Scientist: The target is a translational machinery protein from Chitinophagales, possibly a single domain of it.

Target sequence: MKQNDKKQYAGVWLDNHKAIIISSSSTENGDYKILDKVKANEGHSGGSEHSINNAKQSDLLKYFKSISSRLINYDEILIFGPGKSQEQFQNHLLEDAQFKSKQISIDSAEQLTDPQIIAKVRAFFKSRQS

Starting minibinder: HHFFFSPPPGETPAERRRRLRRRRRQLIRRLENLVDWFNLMYNYYRSDGDPAKIRRLVERFVERYRELLEELRAVEAAL

Colleague: All structures and binding changes here are computed predictions for each variant, rather than measurements.

Scientist: What should R29K with W37H, both in the binder's first helix, do to target engagement?

Colleague: Neither Arg29 nor Trp37 has known contacts, because the starting design can't be placed reliably. Predicted engagement weakens. Lysine keeps the charge and histidine shrinks the ring, but placement stays uncertain, so the start remains the incumbent, our best so far.

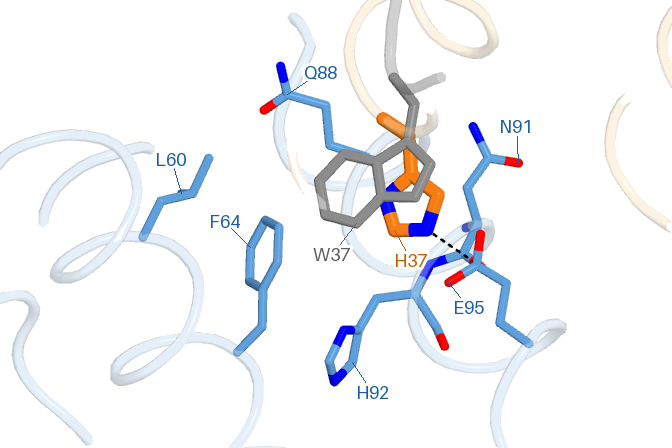
W37H near target Phe64, Asn91 and His92, with old side chains gray, new ones orange and target residues blue. The close-ups each come from a single predicted structure, whose polar contacts are dashed; the text goes by what most predictions agree on, which may be fewer bonds.

Scientist: Does W37Q, with E63D in the second helix, improve binding?

Colleague: No, predicted binding is worse. A polar amide replaces the aromatic ring and an acid gets shorter, with no dependable contacts to explain the drop.

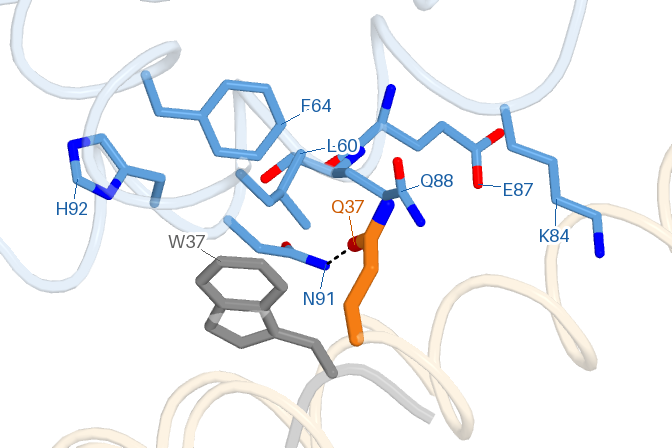
W37Q near target Phe64, Gln88 and Asn91.

Scientist: Is binding lower or higher after W37R and L40R?

Colleague: Lower, as modelled. Two hydrophobic side chains become charged, which could make that stretch harder to bury, though the binder's position is unresolved.

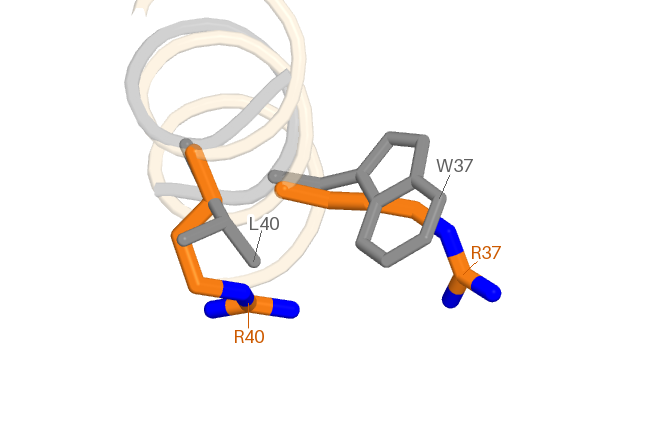
W37R and L40R, with the old binder overlaid on the new pose and no target residue close enough to draw.

Scientist: What do you expect from N33K and R64Y?

Colleague: Probably weaker engagement. The first helix gains a positive charge and the second trades one for a ring, but neither has an identifiable partner.

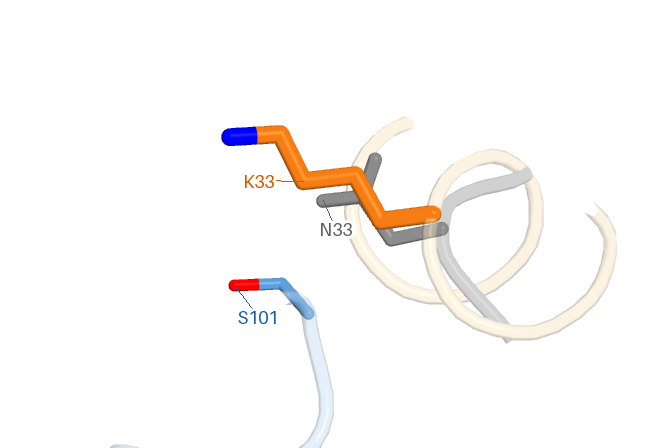
N33K near target Ser101, with the old binder overlaid on the new pose.

Scientist: Do N33H and L34W help?

Colleague: No, they worsen computed binding. These neighbors both gain bulky rings, and the extra surface brings no clear fit.

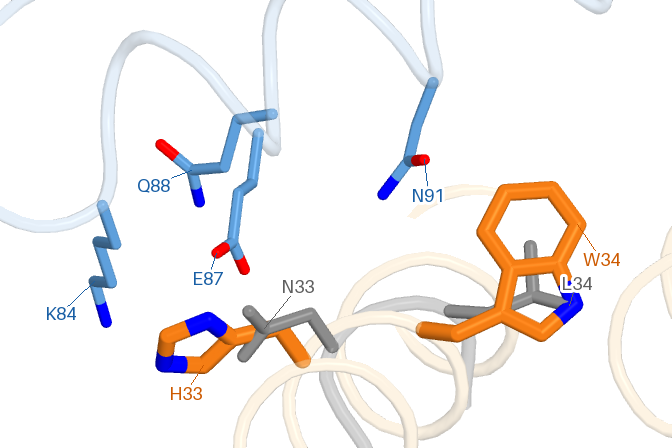
N33H and L34W near target Lys84, Glu87, Gln88 and Asn91.

Scientist: Which way does binding go with N33Q and Y44R?

Colleague: Down, in the prediction. The amide lengthens and an aromatic ring gives way to a flexible cation. Without a trustworthy arrangement, I can't blame either.

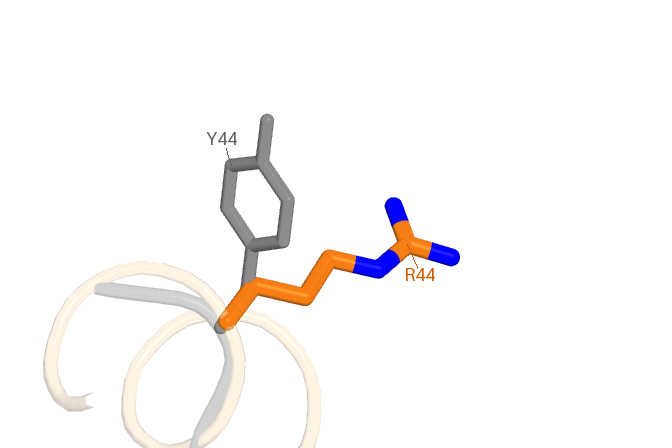
Y44R, with the old binder overlaid on the new pose and no target residue close enough to draw.

Scientist: What follows for engagement from L34M and Y45L?

Colleague: It likely weakens. Both positions stay hydrophobic, although position 45 loses a hydroxyl that can form hydrogen bonds. Whether that matters is unclear from this variant.

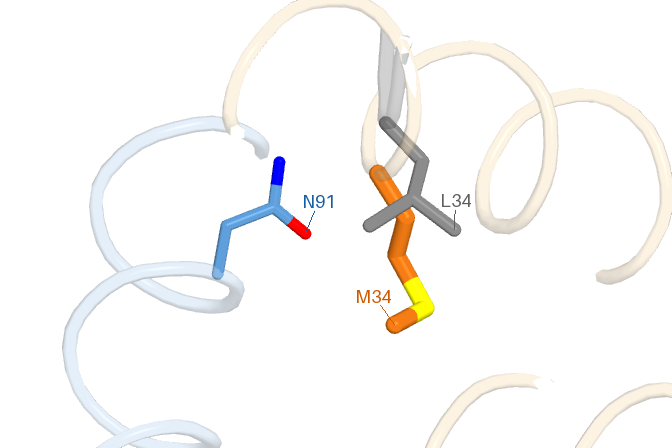
L34M near target Asn91.

Scientist: Does pairing N33K with Y45R improve binding?

Colleague: No, it is predicted to be worse. These substitutions add positive charge to an already arginine-rich helix, with no reliable salt bridge to show for it.

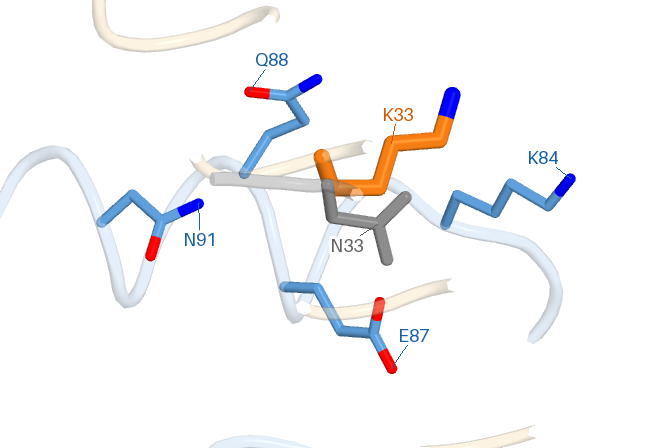
N33K near target Lys84, Glu87, Gln88 and Asn91.

Scientist: Is binding lower or higher with L34I and W37E?

Colleague: Computed binding is lower. Isoleucine suits helices less than leucine does, and glutamate is costly to bury, but those are only general possibilities here.

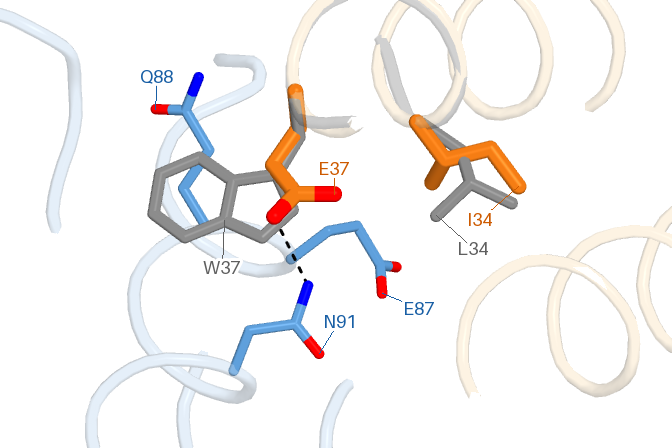
W37E and L34I near target Glu87, Gln88 and Asn91, with the old binder overlaid on the new pose.

Scientist: What would you predict for Y45R and R64D?

Colleague: Weaker engagement. One helix gains a positive charge while the other has one reversed, and the binder still finds no definite site.

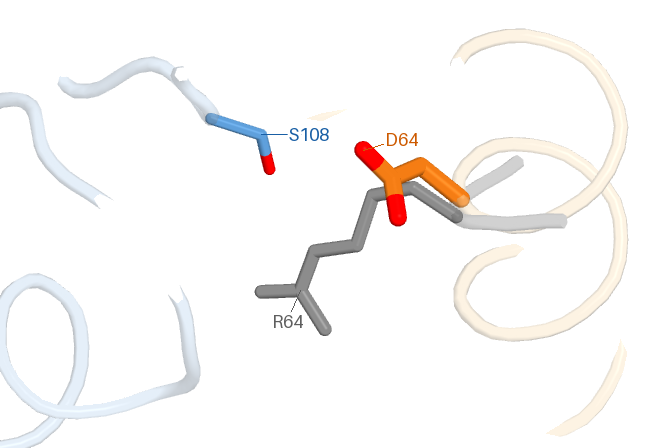
R64D near target Ser108, with the old binder overlaid on the new pose.

Scientist: Are L34N and Y44S an improvement?

Colleague: No, modelled binding is worse. Small polar residues offer less surface for packing, which may contribute, though I can't point to a lost contact.

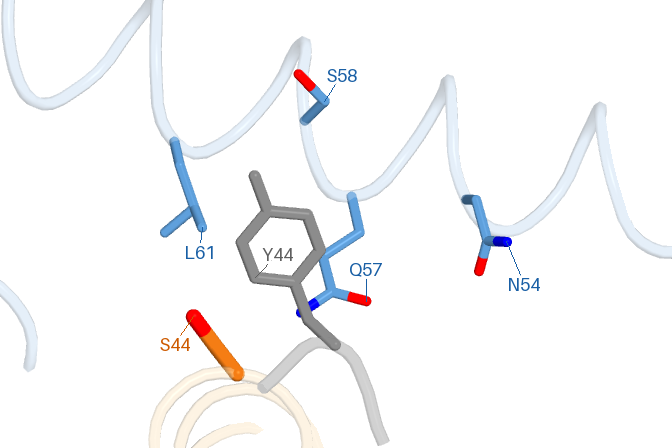
Y44S near target Asn54, Gln57, Ser58 and Leu61.

Scientist: Does binding fall or rise after L34S and M41E?

Colleague: It is expected to fall. Two nonpolar residues on the first helix turn polar, and the orientation is too doubtful to say more.

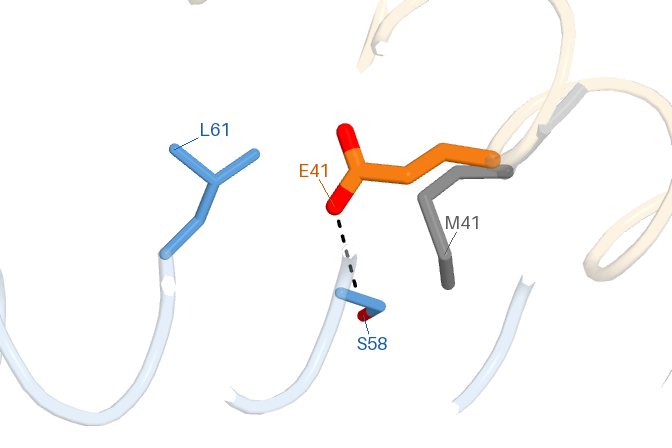
M41E near target Ser58 and Leu61, with the old binder overlaid on the new pose.

Scientist: How should D36S and Y44Q affect engagement?

Colleague: They probably weaken it. Neutral polar groups replace an acid and an aromatic ring, without any firm contacts emerging.

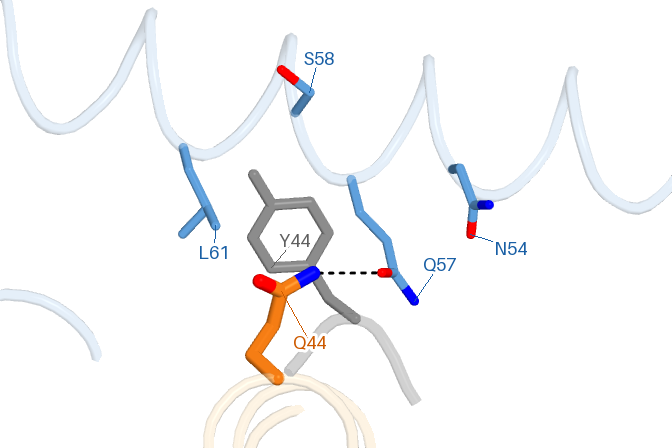
Y44Q near target Asn54, Gln57, Ser58 and Leu61.

Scientist: Does W37N with L57K improve binding?

Colleague: No, the prediction worsens. Each helix loses a hydrophobic side chain, which might affect the fold or the interface. The uncertain structure can't tell us which.

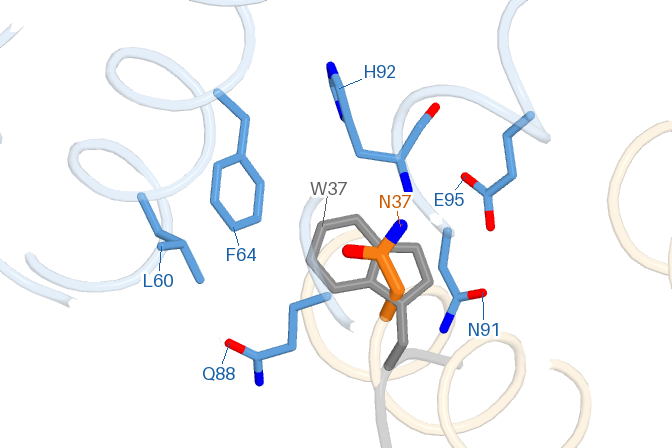
W37N near target Phe64, Asn91, His92 and Glu95.

Scientist: Lower or higher after R30S and W37T?

Colleague: Predicted binding is lower, again without a settled pose. Replacing Trp37 with histidine, glutamine, arginine, glutamate, asparagine or threonine has accompanied a loss each time. That suggests the large ring matters, though a second substitution always comes along.

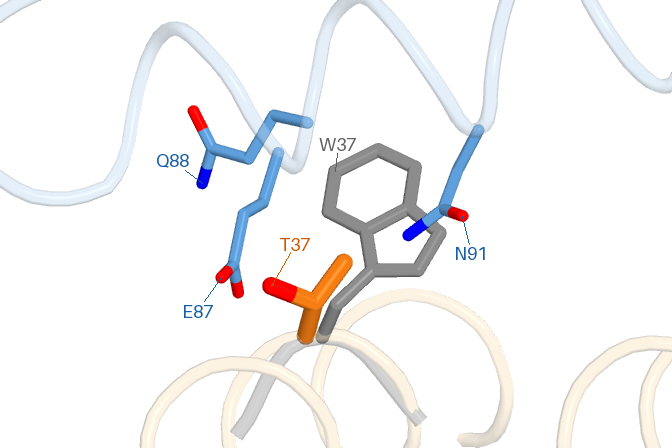
W37T near target Glu87, Gln88 and Asn91, with the old binder overlaid on the new pose.

Scientist: What about R56T and R64N? They replace second-helix arginines with no established contacts.

Colleague: Engagement is probably stronger, and this variant becomes the incumbent. The binder now has a defined position, with Thr56 grazing the target's Glu95 and Asn64 resting against its Leu94. Shorter, neutral side chains may let the helix approach more easily, but I can't separate their contributions.

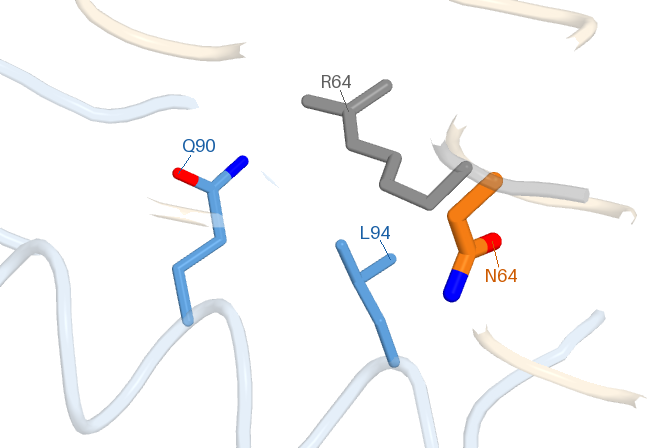
R64N near target Gln90 and Leu94.

Scientist: Do R30S and N64R improve on that? The binder's Arg30 only brushes target Gln90, and Asn64 lies against target Leu94.

Colleague: Yes, predicted binding improves greatly, giving a new incumbent that keeps Thr56. Ser30 hydrogen-bonds to target Glu87, and the restored Arg64 still packs against Leu94, so that contact doesn't require asparagine.

Elsewhere, the binder's Tyr45 gains a hydrogen bond to target Glu95, and Thr56 settles against that glutamate. Binder Arg60 leaves Glu95 and hydrogen-bonds to the backbone of Leu94. Salt bridges from binder Arg29 to target Glu87 and from binder Glu63 to target Lys100 disappear.

I infer that a small residue at position 30 allows a better overall fit, though neither substitution is isolated. R30S also appears in the weaker variant with W37T, so any benefit may depend on Trp37 or Thr56.

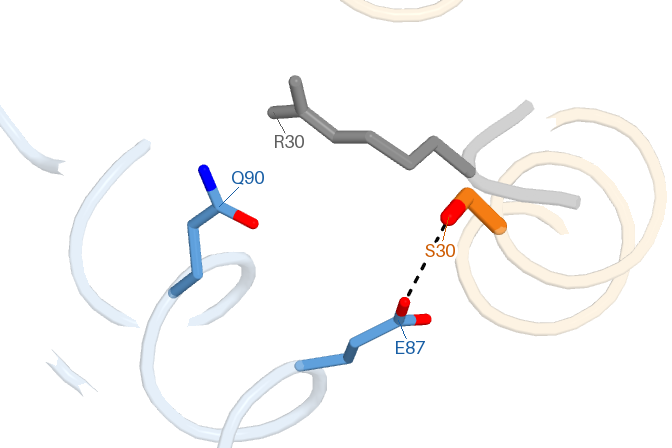
R30S near target Glu87 and Gln90.

Scientist: Is binding lower or higher after D36E and R60A? The binder's Asp36 has no stable contact. Arg60 packs against target Leu94 and bonds to its backbone, while sitting near the like charge of target Lys100.

Colleague: Higher, by prediction, and both substitutions join the incumbent. Glu36 forms a salt bridge with target Lys84, plausibly because its extra methylene provides the reach. Ala60 gives up the hydrogen bond but fits against Leu94 and Glu95, and it removes the positive charge near Lys100. Either change could account for the gain.

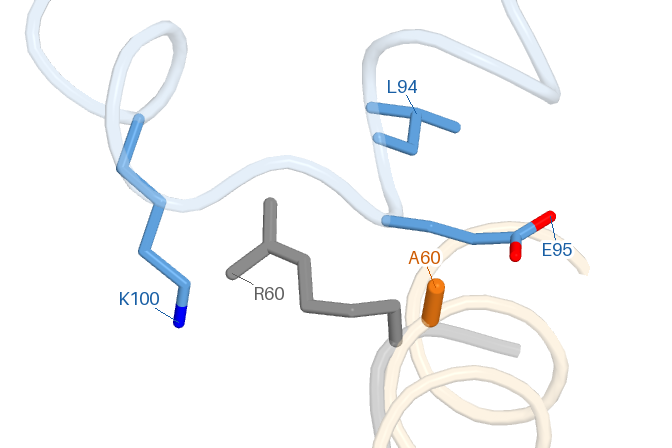
R60A near target Leu94, Glu95 and Lys100.

Scientist: What do you expect from Y44L and K53R? The binder's Tyr44 lies across target Asn54, Gln57, Ser58 and Leu61, while Lys53 has no consistent partner.

Colleague: Much weaker predicted engagement, so the incumbent stands. Of that patch, Leu44 touches only Gln57, and Arg53 sits near the positive charge of target Lys65. Binder Leu40 picks up Gln57, but Trp37 loses its packing against target Leu61 and Gln88. Leucine seems unable to cover the surface that tyrosine's flat ring spans, although charge repulsion could share the blame.

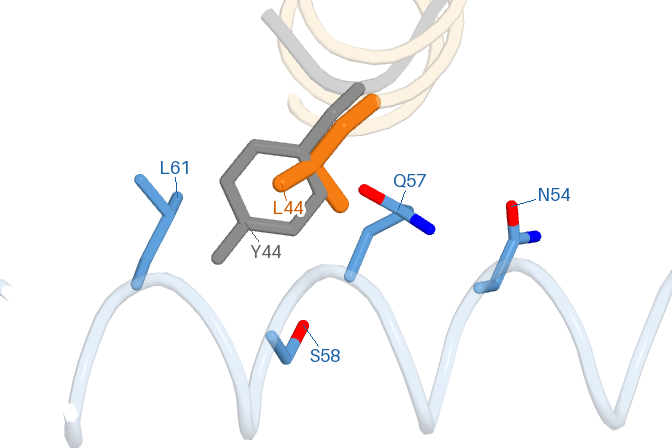
Y44L near target Asn54, Gln57, Ser58 and Leu61.

Scientist: Which design is best overall?

Colleague: The one carrying R30S, D36E, R56T and R60A, with Arg64 as it is at the start. Its interface is confidently modelled, and its predicted binding is far better than the starting design's.

Final sequence: HHFFFSPPPGETPAERRRRLRRRRRQLIRSLENLVEWFNLMYNYYRSDGDPAKIRTLVEAFVERYRELLEELRAVEAAL

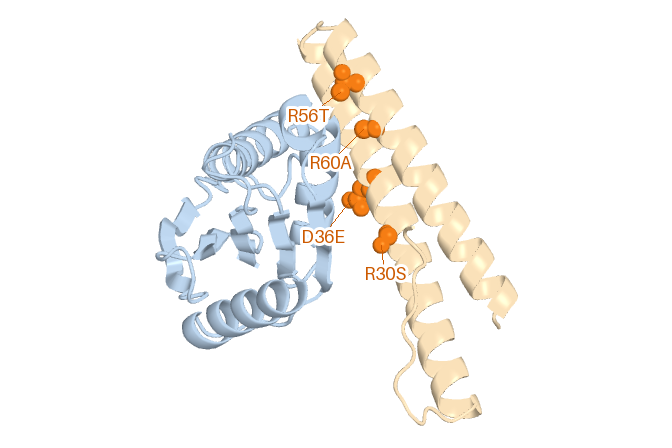
The final complex, with the target pale blue, the binder pale orange and side chains that differ from the start as orange spheres.

Scientist: So what does this target want from a binder?

Colleague: The predictions favor large side chains on the binder's first helix, laid against the target's helices. Trp37 is central, packing against target Leu60, Leu61, Phe64, Gln88, Asn91 and His92 and hydrogen-bonding to Glu95. The binder's flexible, nonpolar Met41 meets target Gln57 and Leu61, and aromatic Tyr44 covers those along with Asn54 and Ser58.

Around them, the favored polar groups match their target partners: Ser30 and Asn33 hydrogen-bond to Glu87, Tyr45 bonds to Glu95, and the longer acid Glu36 reaches Lys84. On the binder's second helix, compact, neutral Thr56 and Ala60 join Leu57 against target Glu95, while Ala60 and Arg64 rest on Leu94.

The predictions argue against replacing the aromatics at 37, 44 and 45 or placing positive charges near target Lys65 and Lys100. Because the substitutions come in pairs, each single-position preference remains an inference.